A binder to this site on the DUF501 domain-containing protein from Actinomycetota faces a mixed chemical problem. The surface is built mostly from loops, where prolines and other nonpolar side chains lie among charged groups and exposed backbone. Covering the nonpolar parts pays, but any polar group that loses its water in the process needs a new partner.

The target, possibly a single domain of the protein: MPADEASVLRQLGREPRGTWRVATRCSFGYPTVIATPSLLASGEPFPTLFWLTCPHLVEAVGRLESAGEVEAWATRLATDPELAGRMRAADAVYRSARADESGGEDACASVGIAGQRDPLATKCLHAHVAAALAGAGDPVGEAVLAEIERECFSERCASGPSDTTTVA

The starting design, a 74-residue minibinder: GIASRLNALLDRRDLFSASDEDYDVAQFRAQEAAASDGEDREEIFRELAEFLRSIRDEYPGDRLTDEALAILES

Here is the predicted structure of the unmutated complex.
């Protein structure tokens, strides 16, 4: 855990404000997604279950968001009933997993992936990619992962504090 | 309405200098308010205002926090 704690601190640029665990890792062994319960240490409701922490993935997904892919995916979900059905199923898996992570009580039960009440509201591709990596069956996240290089090949998380990982 | 103005404001993540967790909490409460009415909605507004005041104390000058409080207090 101390190695993971240091890695996540470097990846996020600060410590998370609650408990967390590593959900997935890259081939170098560094965290790529962490999981958090539905309450912060302060007791505030916190809807995010899966955080994307890998700086390579964060940057690659950010480029797709800047290129308008959030709106493109929202359109595809609105016009493809089979895709919409799969997205609703992934959203239900996510909500169930958040309840499990939270000891059976989900303080944020009214929202799902990306903190959205509407499962088809594609507001944050980072959230969908994190959900896909964690195994929620998120079709948007899976498709995004198919479009990008999933690993950095440079072992960039081995670098010290001079590496900057930010989600804008 | 108040709830819709809050949600539109919170879509501007770039104005928020507090942590990602604080942003996620604020966004959650704003969405809950939009989906509620009557006393339930007013309680959510009170909880959100209290939370935002705590952020303002910790991060003075955060534009998103100041604007959100102005909406809630209007």
């Amino acid at each position: 855990m101390p190695a993971d704690e240091a890695s996540v601190l470097r990846q996020l640029g600060r410590e998370p404000r609650g408990t967390w665990r590593v959900a997935t890792r890259c081939s170098f062994g560094y965290p790529t997604v962490i999981a958090t319960p539905s309450l912060l240490a302060s007791g505030e409701p916190f809807p995010t279950l899966f955080w994307l922490t890998c700086p390579h993935l964060v940057e690659a997904v950010g480029r797709l968001e800047s290129a308008g892919e959030v709106e493109a995916w929202a359109t595809r979900l609105a016009t493809d009933p089979e895709l919409a059905g799969r997205m609703r199923a992934a959203d239900a898996v996510y909500r169930s997993a958040r309840a499990d992570e939270s000891g059976g009580e989900d303080a944020c039960a009214s929202v799902g992936i990306a903190g959205q009440r509407d499962p088809l509201a594609t507001k944050c591709l980072h959230a969908h990619v994190a959900a896909a990596l964690a195994g929620a069956g998120d079709p948007v996240g899976e498709a995004v992962l198919a479009e990008i290089e999933r690993e950095c090949f440079s072992e960039r998380c081995a670098s010290g504090p001079s590496d900057t990982t930010t989600v804008a | 309405g108040i709830a819709s103005r809050l949600n539109a404001l919170l879509d501007r993540r770039d104005l928020f200098s507090a942590s990602d967790e604080d942003y996620d909490v604020a966004q959650f409460r704003a969405q809950e308010a939009a989906a509620s009415d009557g006393e339930d909605r007013e309680e959510i507004f009170r909880e959100l205002a209290e939370f935002l005041r705590s952020i303002r104390d910790e991060y003075p000058g955060d534009r998103l926090t100041d604007e959100a409080l102005a909406i809630l207090e209007s």

All structures and binding outcomes here are computed predictions, with no measurements behind them.

The starting binder works mainly through helix 2. Its Glu21, Asp24, Val25 and Phe28 lie along the target stretch from Leu40 to Trp51, with salt bridges around them. Each step mutates the parent, meaning the best design so far, and is judged against it.

Step 1 is Gln31Glu, in helix 2, and the variant is predicted to bind far more strongly than the parent. Gln31 hydrogen-bonds to the backbone of target Gly115, whereas Glu31 rests against target Val111. Elsewhere, binder Asp62 gains a salt bridge to target Arg14, and binder Glu32 loses its links to target Ser110 and Arg117. A negative charge may suit the neighborhood of that Arg117, but the contacts do not explain so large a gain. Glu31 is carried forward.

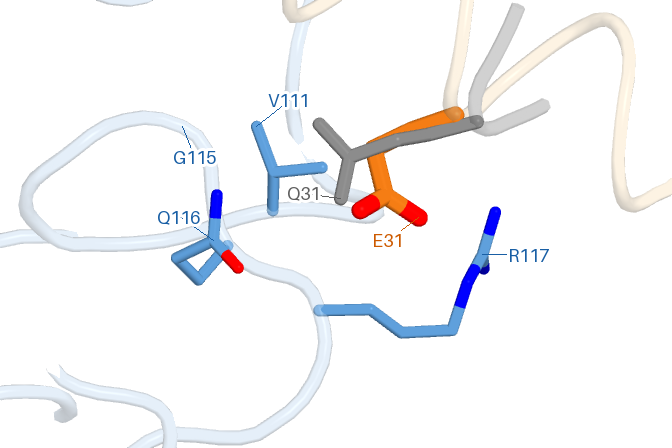
Gln31Glu, with the old side chain in gray, the new one in orange, and target Val111, Gly115, Gln116 and Arg117 in blue. In every panel, a dashed line is a polar contact in that particular model; the text counts only contacts that most of the models share.

In step 2, predicted binding after Phe51Tyr is better than the parent's. Both rings reach from helix 3 to target Leu40 and Glu44, and the bridge from binder Asp62 to target Arg14 drops out. Tyrosine preserves the aromatic packing and adds a hydroxyl that may be more comfortable at this partly polar spot, although no new hydrogen bond appears. Tyr51 joins the parent.

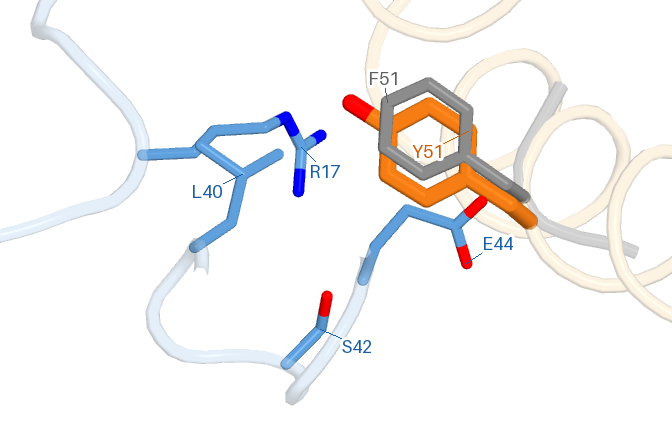
Phe51Tyr beside target Arg17, Leu40, Ser42 and Glu44.

Step 3, Ala18Gly in the loop before helix 2, is computed to underperform the parent. The alanine methyl lies against target His126, while glycine has no lasting contact. Binder Ser19 and Glu21 pick up interactions with target Arg14, but binder Tyr51, Ile55 and Tyr59 come away from target Leu40, Arg17 and Arg14, respectively. A looser loop may let the binder shift. The parent is unchanged.

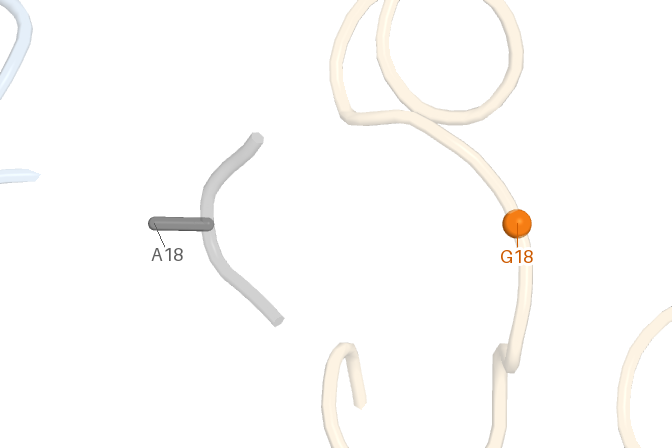
Ala18Gly, with the old binder laid onto the new pose and no target residue near enough to draw.

Step 4 combines Phe28Trp and Tyr59Asp, giving what is expected to be a much weaker binder than the parent. Binder Phe28 nestles among target Pro45, Pro47, Cys108 and Val111, and Tyr59, in the loop after helix 3, leans on target Arg14. The variant cannot be placed reliably on the target. The indole may be too large, or the loss of the tyrosine ring may matter. Neither mutation is kept.

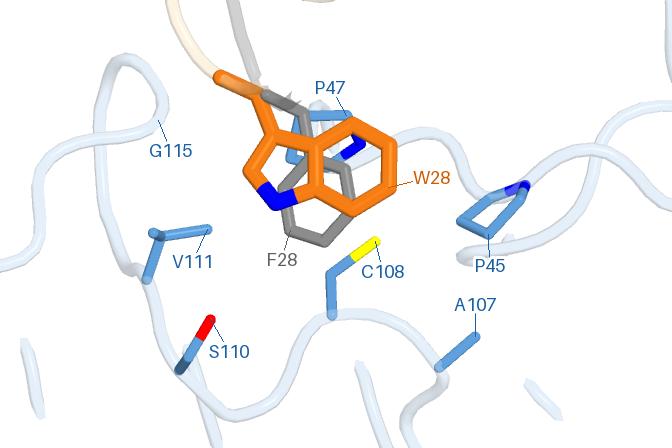
Phe28Trp among target Pro45, Pro47, Cys108, Val111 and their neighbors.

In step 5, modelled binding after Glu47Arg is worse than the parent's. Binder Glu47, in helix 3, only grazes target Glu44, and arginine forms a salt bridge with it. The contacts do not account for the loss, though an exposed ion pair often earns little once desolvation and side-chain ordering are paid for. The binder keeps Glu47.

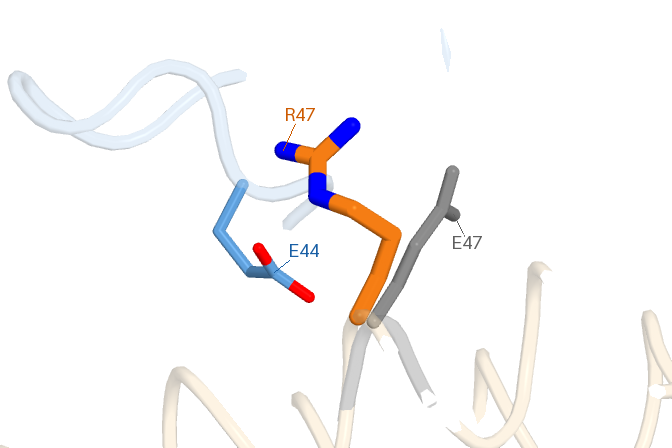
Glu47Arg next to target Glu44.

Step 6, Glu21Leu in helix 2, is predicted to fall far short of the parent. Glu21 lies against target Pro16, Arg17, Leu40, Phe46 and Trp51 and hydrogen-bonds to the backbone of that Arg17. Leucine retains the packing except at Pro16, but cannot make the bond. Despite its nonpolar lining, this pocket seems to need a polar tip to satisfy the target backbone, and Glu21 stays.

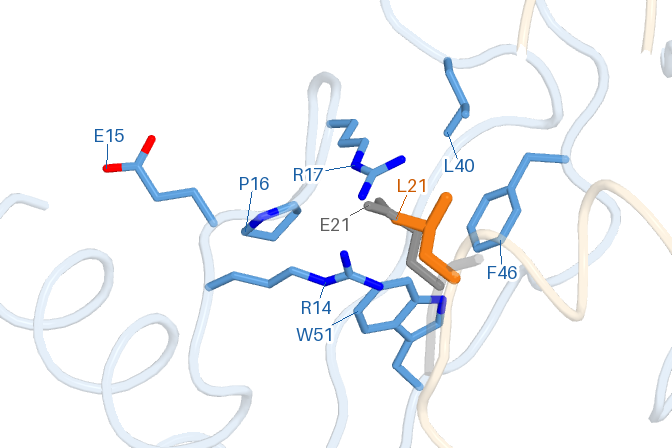
Glu21Leu with target Pro16, Arg17, Leu40, Phe46 and Trp51.

Step 7 pairs Asp24Leu with Phe28Asn, both in helix 2, and the variant is computed to be by far the weaker binder. In the parent, Asp24 contacts target Phe46 and Pro47 and hydrogen-bonds to target Thr48. No dependable pose emerges for the variant, which is dropped. Leucine cannot form that bond, and asparagine is small and polar for the patch that binder Phe28 covers, so either could be responsible.

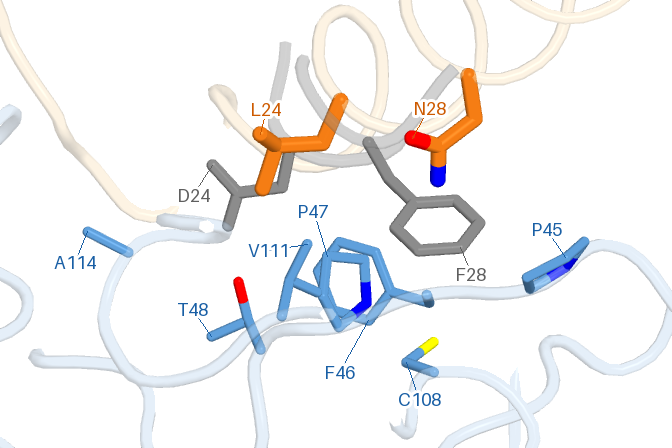
Phe28Asn and Asp24Leu near target Pro45, Phe46, Pro47, Thr48, Cys108 and Val111.

In step 8, expected binding after Glu21Ile is worse than the parent's. Isoleucine still meets target Leu40, Phe46 and Trp51, but gives up target Pro16 and Arg17, including the backbone hydrogen bond. That arginine trades binder Glu58 for binder Asp22 and Tyr51, while binder Asp62 bridges to target Arg14. These new contacts may be why isoleucine costs less than leucine. The parent stands.

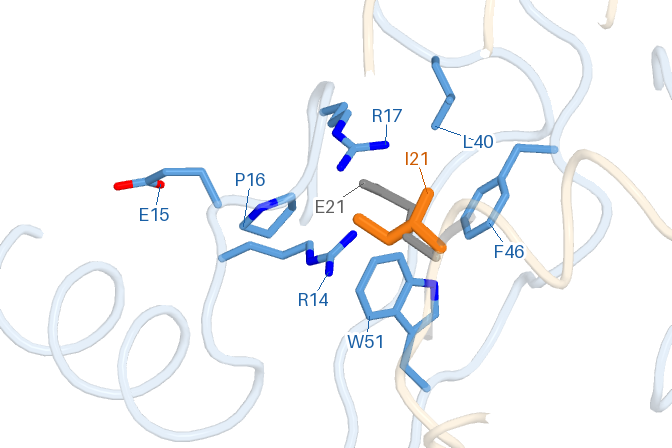
Glu21Ile with target Pro16, Arg17, Leu40, Phe46 and Trp51.

Step 9, Val25Trp in helix 2, trails the parent by a wide margin in the prediction. Valine sits against target Glu44, while the tryptophan variant has no well-defined placement. There is probably too little room for an indole where the helix meets this target loop, and the mutation is set aside.

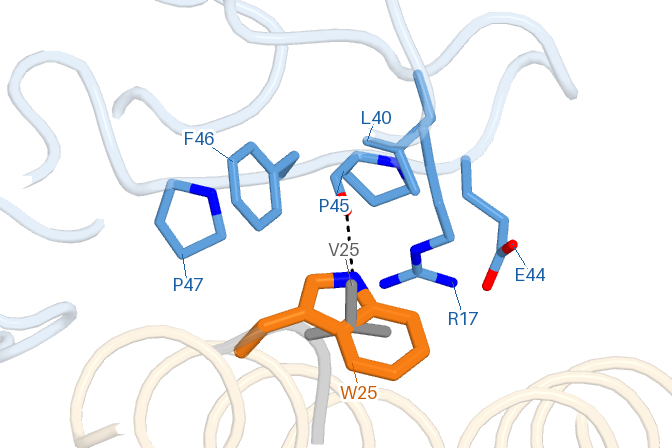
Val25Trp near target Arg17, Leu40, Glu44, Pro45, Phe46 and Pro47.

Step 10 is Val25Leu, and against the parent this variant is modelled as a much weaker binder. Valine's packing on target Glu44 gives way to glancing contacts with target Leu40, Pro45, Phe46 and Pro47. Taken with tryptophan, this suggests that hydrophobicity is not enough and that the side chain must be compact. Val25 remains.

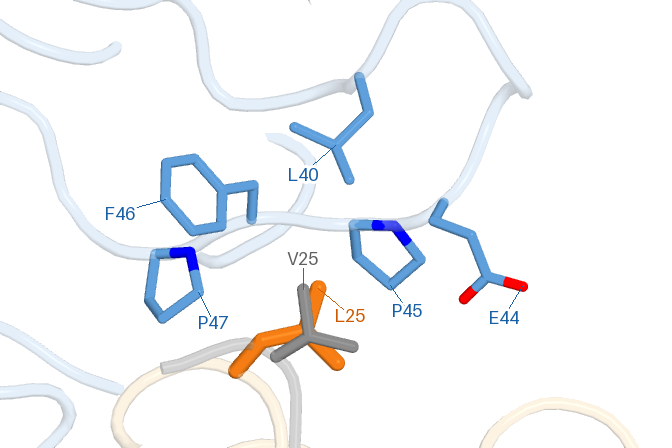
Val25Leu near target Leu40, Glu44, Pro45, Phe46 and Pro47.

In step 11, computed binding after Ile55Asp, in helix 3, is poorer than the parent's. Isoleucine lies along target Arg17. Aspartate holds that contact and adds salt bridges to target Arg14 and Arg17, while binder Glu21 loses touch with target Pro16. Desolvating another carboxylate may cost more than the bridges return, especially as both arginines already have acidic partners. Ile55 is retained.

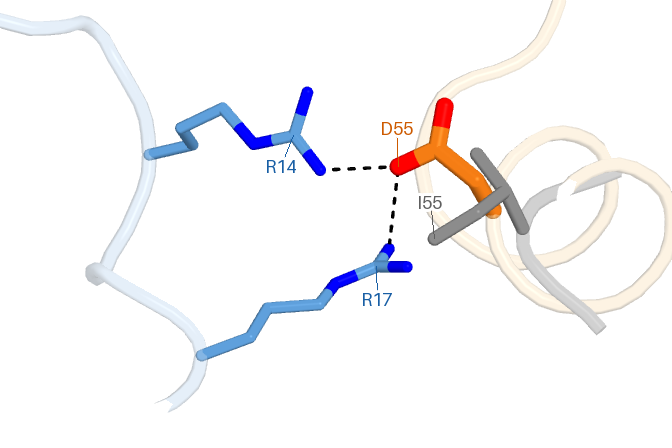
Ile55Asp with target Arg14 and Arg17.

Step 12, Val25Glu with Phe28Gln, is expected to underperform the parent badly. Binder Val25 rests on target Glu44 and binder Phe28 covers the nonpolar patch, but the variant's pose is too uncertain to assign contacts. Repulsion between the glutamates and loss of the ring are both plausible causes, and this step cannot separate them. The pair is discarded.

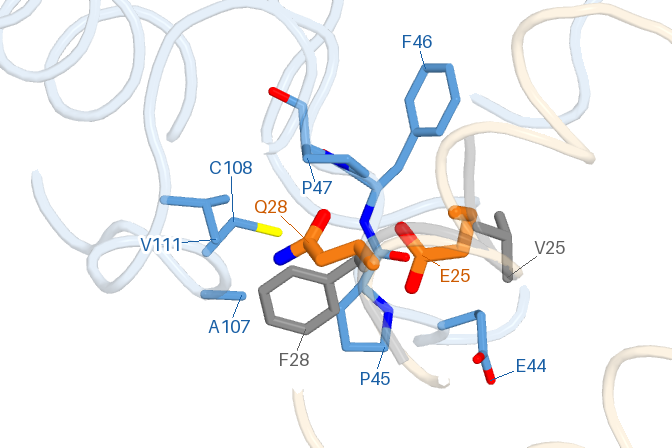
Phe28Gln and Val25Glu laid onto the earlier design's pose, with target Glu44, Pro45, Pro47, Cys108 and Val111.

Step 13 is Asp22Leu, in helix 2, and the variant is predicted to bind about as well as the parent. The aspartate forms a salt bridge with target Arg14, which leucine merely brushes. This particular bridge therefore seems to contribute little on balance. With nothing gained, the parent keeps Asp22.

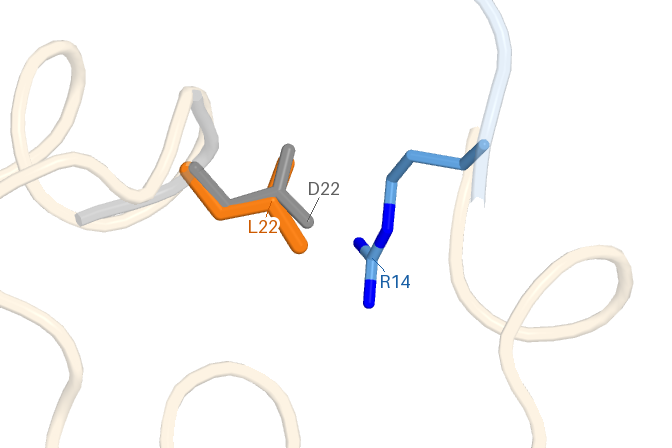
Asp22Leu beside target Arg14.

In step 14, modelled binding after Arg13Tyr is worse than the parent's. Arg13, in the loop after helix 1, lightly touches target Glu65 and Cys124, whereas tyrosine finds no steady partner. Such faint contacts explain little, though a longer-range attraction to the target glutamate may be lost. The mutation is not carried forward.

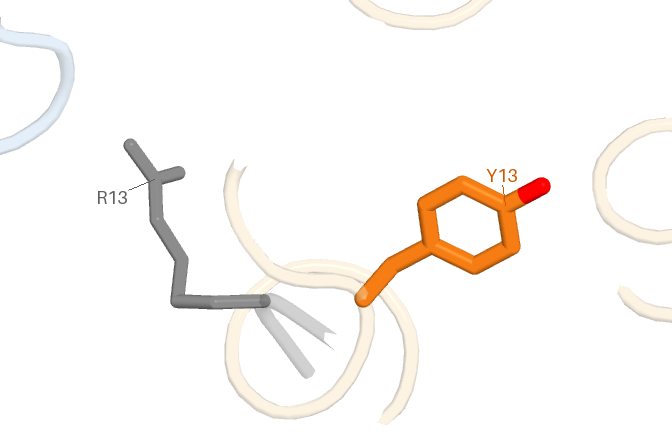
Arg13Tyr, with the old binder laid onto the new pose and no target residue within drawing range.

Step 15, Glu21Asp with Glu58Leu, is computed to fall behind the parent. The shorter Asp21 bridges to target Arg14 and Arg17 and still touches target Phe46 and Trp51, but loses the backbone hydrogen bond and the packing on target Pro16 and Leu40. In helix 3, Leu58 gives up the glutamate's salt bridge to target Arg17 and makes no stable contact. Reach may matter as well as charge at binder position 21, but either mutation could cause the loss, and neither is kept.

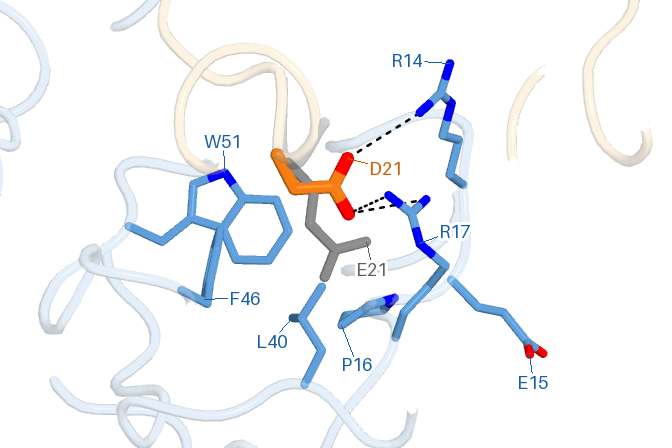
Glu21Asp with target Arg14, Pro16, Arg17, Leu40, Phe46 and Trp51.

Step 16 combines Ala18Gly and Asp22Glu, and the variant is predicted to be a stronger binder than the parent. Gly18 only skims target Val58 and His126, in place of alanine's firmer contact with the histidine, and Glu22 maintains the bridge to target Arg14. Binder Arg13 now lies against target Glu65 and makes a backbone hydrogen bond to target Ser66, while binder Val25 reaches target Phe46. Binder Glu21 and Asp24 lose their packing on target Pro16 and Pro47, respectively. Since Ala18Gly alone is unfavorable, the longer acid may let a flexible loop settle differently, but Asp22Glu is never tested alone and the credit belongs to the pair. Both are kept.

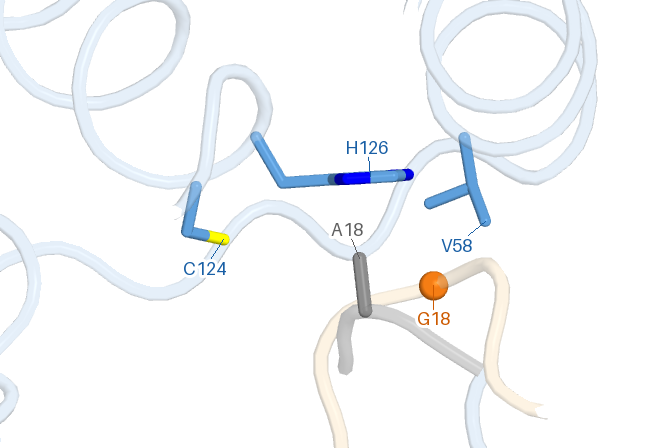
Ala18Gly near target Val58, Cys124 and His126.

The best design overall carries Ala18Gly, Asp22Glu, Gln31Glu and Phe51Tyr. It is predicted to bind far better than the starting design, and its interface is modelled with confidence.

Its sequence: GIASRLNALLDRRDLFSGSDEEYDVAQFRAEEAAASDGEDREEIFRELAEYLRSIRDEYPGDRLTDEALAILES

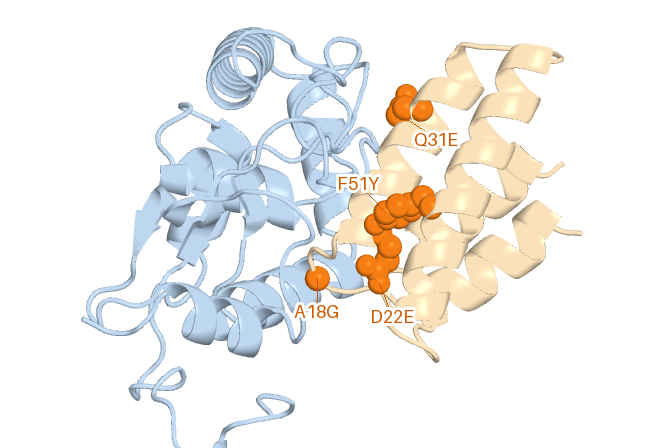
The whole final complex, with the target in pale blue, the binder in pale orange and the side chains that differ from the start as orange spheres.

For this target, the predictions favor a closely fitted helix 2. Binder position 21 calls for glutamate, long enough to pack against target Leu40, Phe46 and Trp51 while bonding to the backbone of target Arg17. Position 25 suits a compact valine. Phe28 on the nonpolar patch and Asp24 at target Thr48 also look worth preserving, although they are only ever changed in double mutants. Around this core, the favored binder residues are glutamate at 31, tyrosine at 51, isoleucine at 55 and arginine at 13, with glycine at 18 when glutamate at 22 accompanies it.

The predictions argue against larger side chains at binder position 25, purely nonpolar ones at 21 and, less certainly, any replacement of the phenyl ring at 28. They also give no reason to add salt bridges for their own sake, since the new ones from binder positions 47 and 55 both come with weaker computed binding.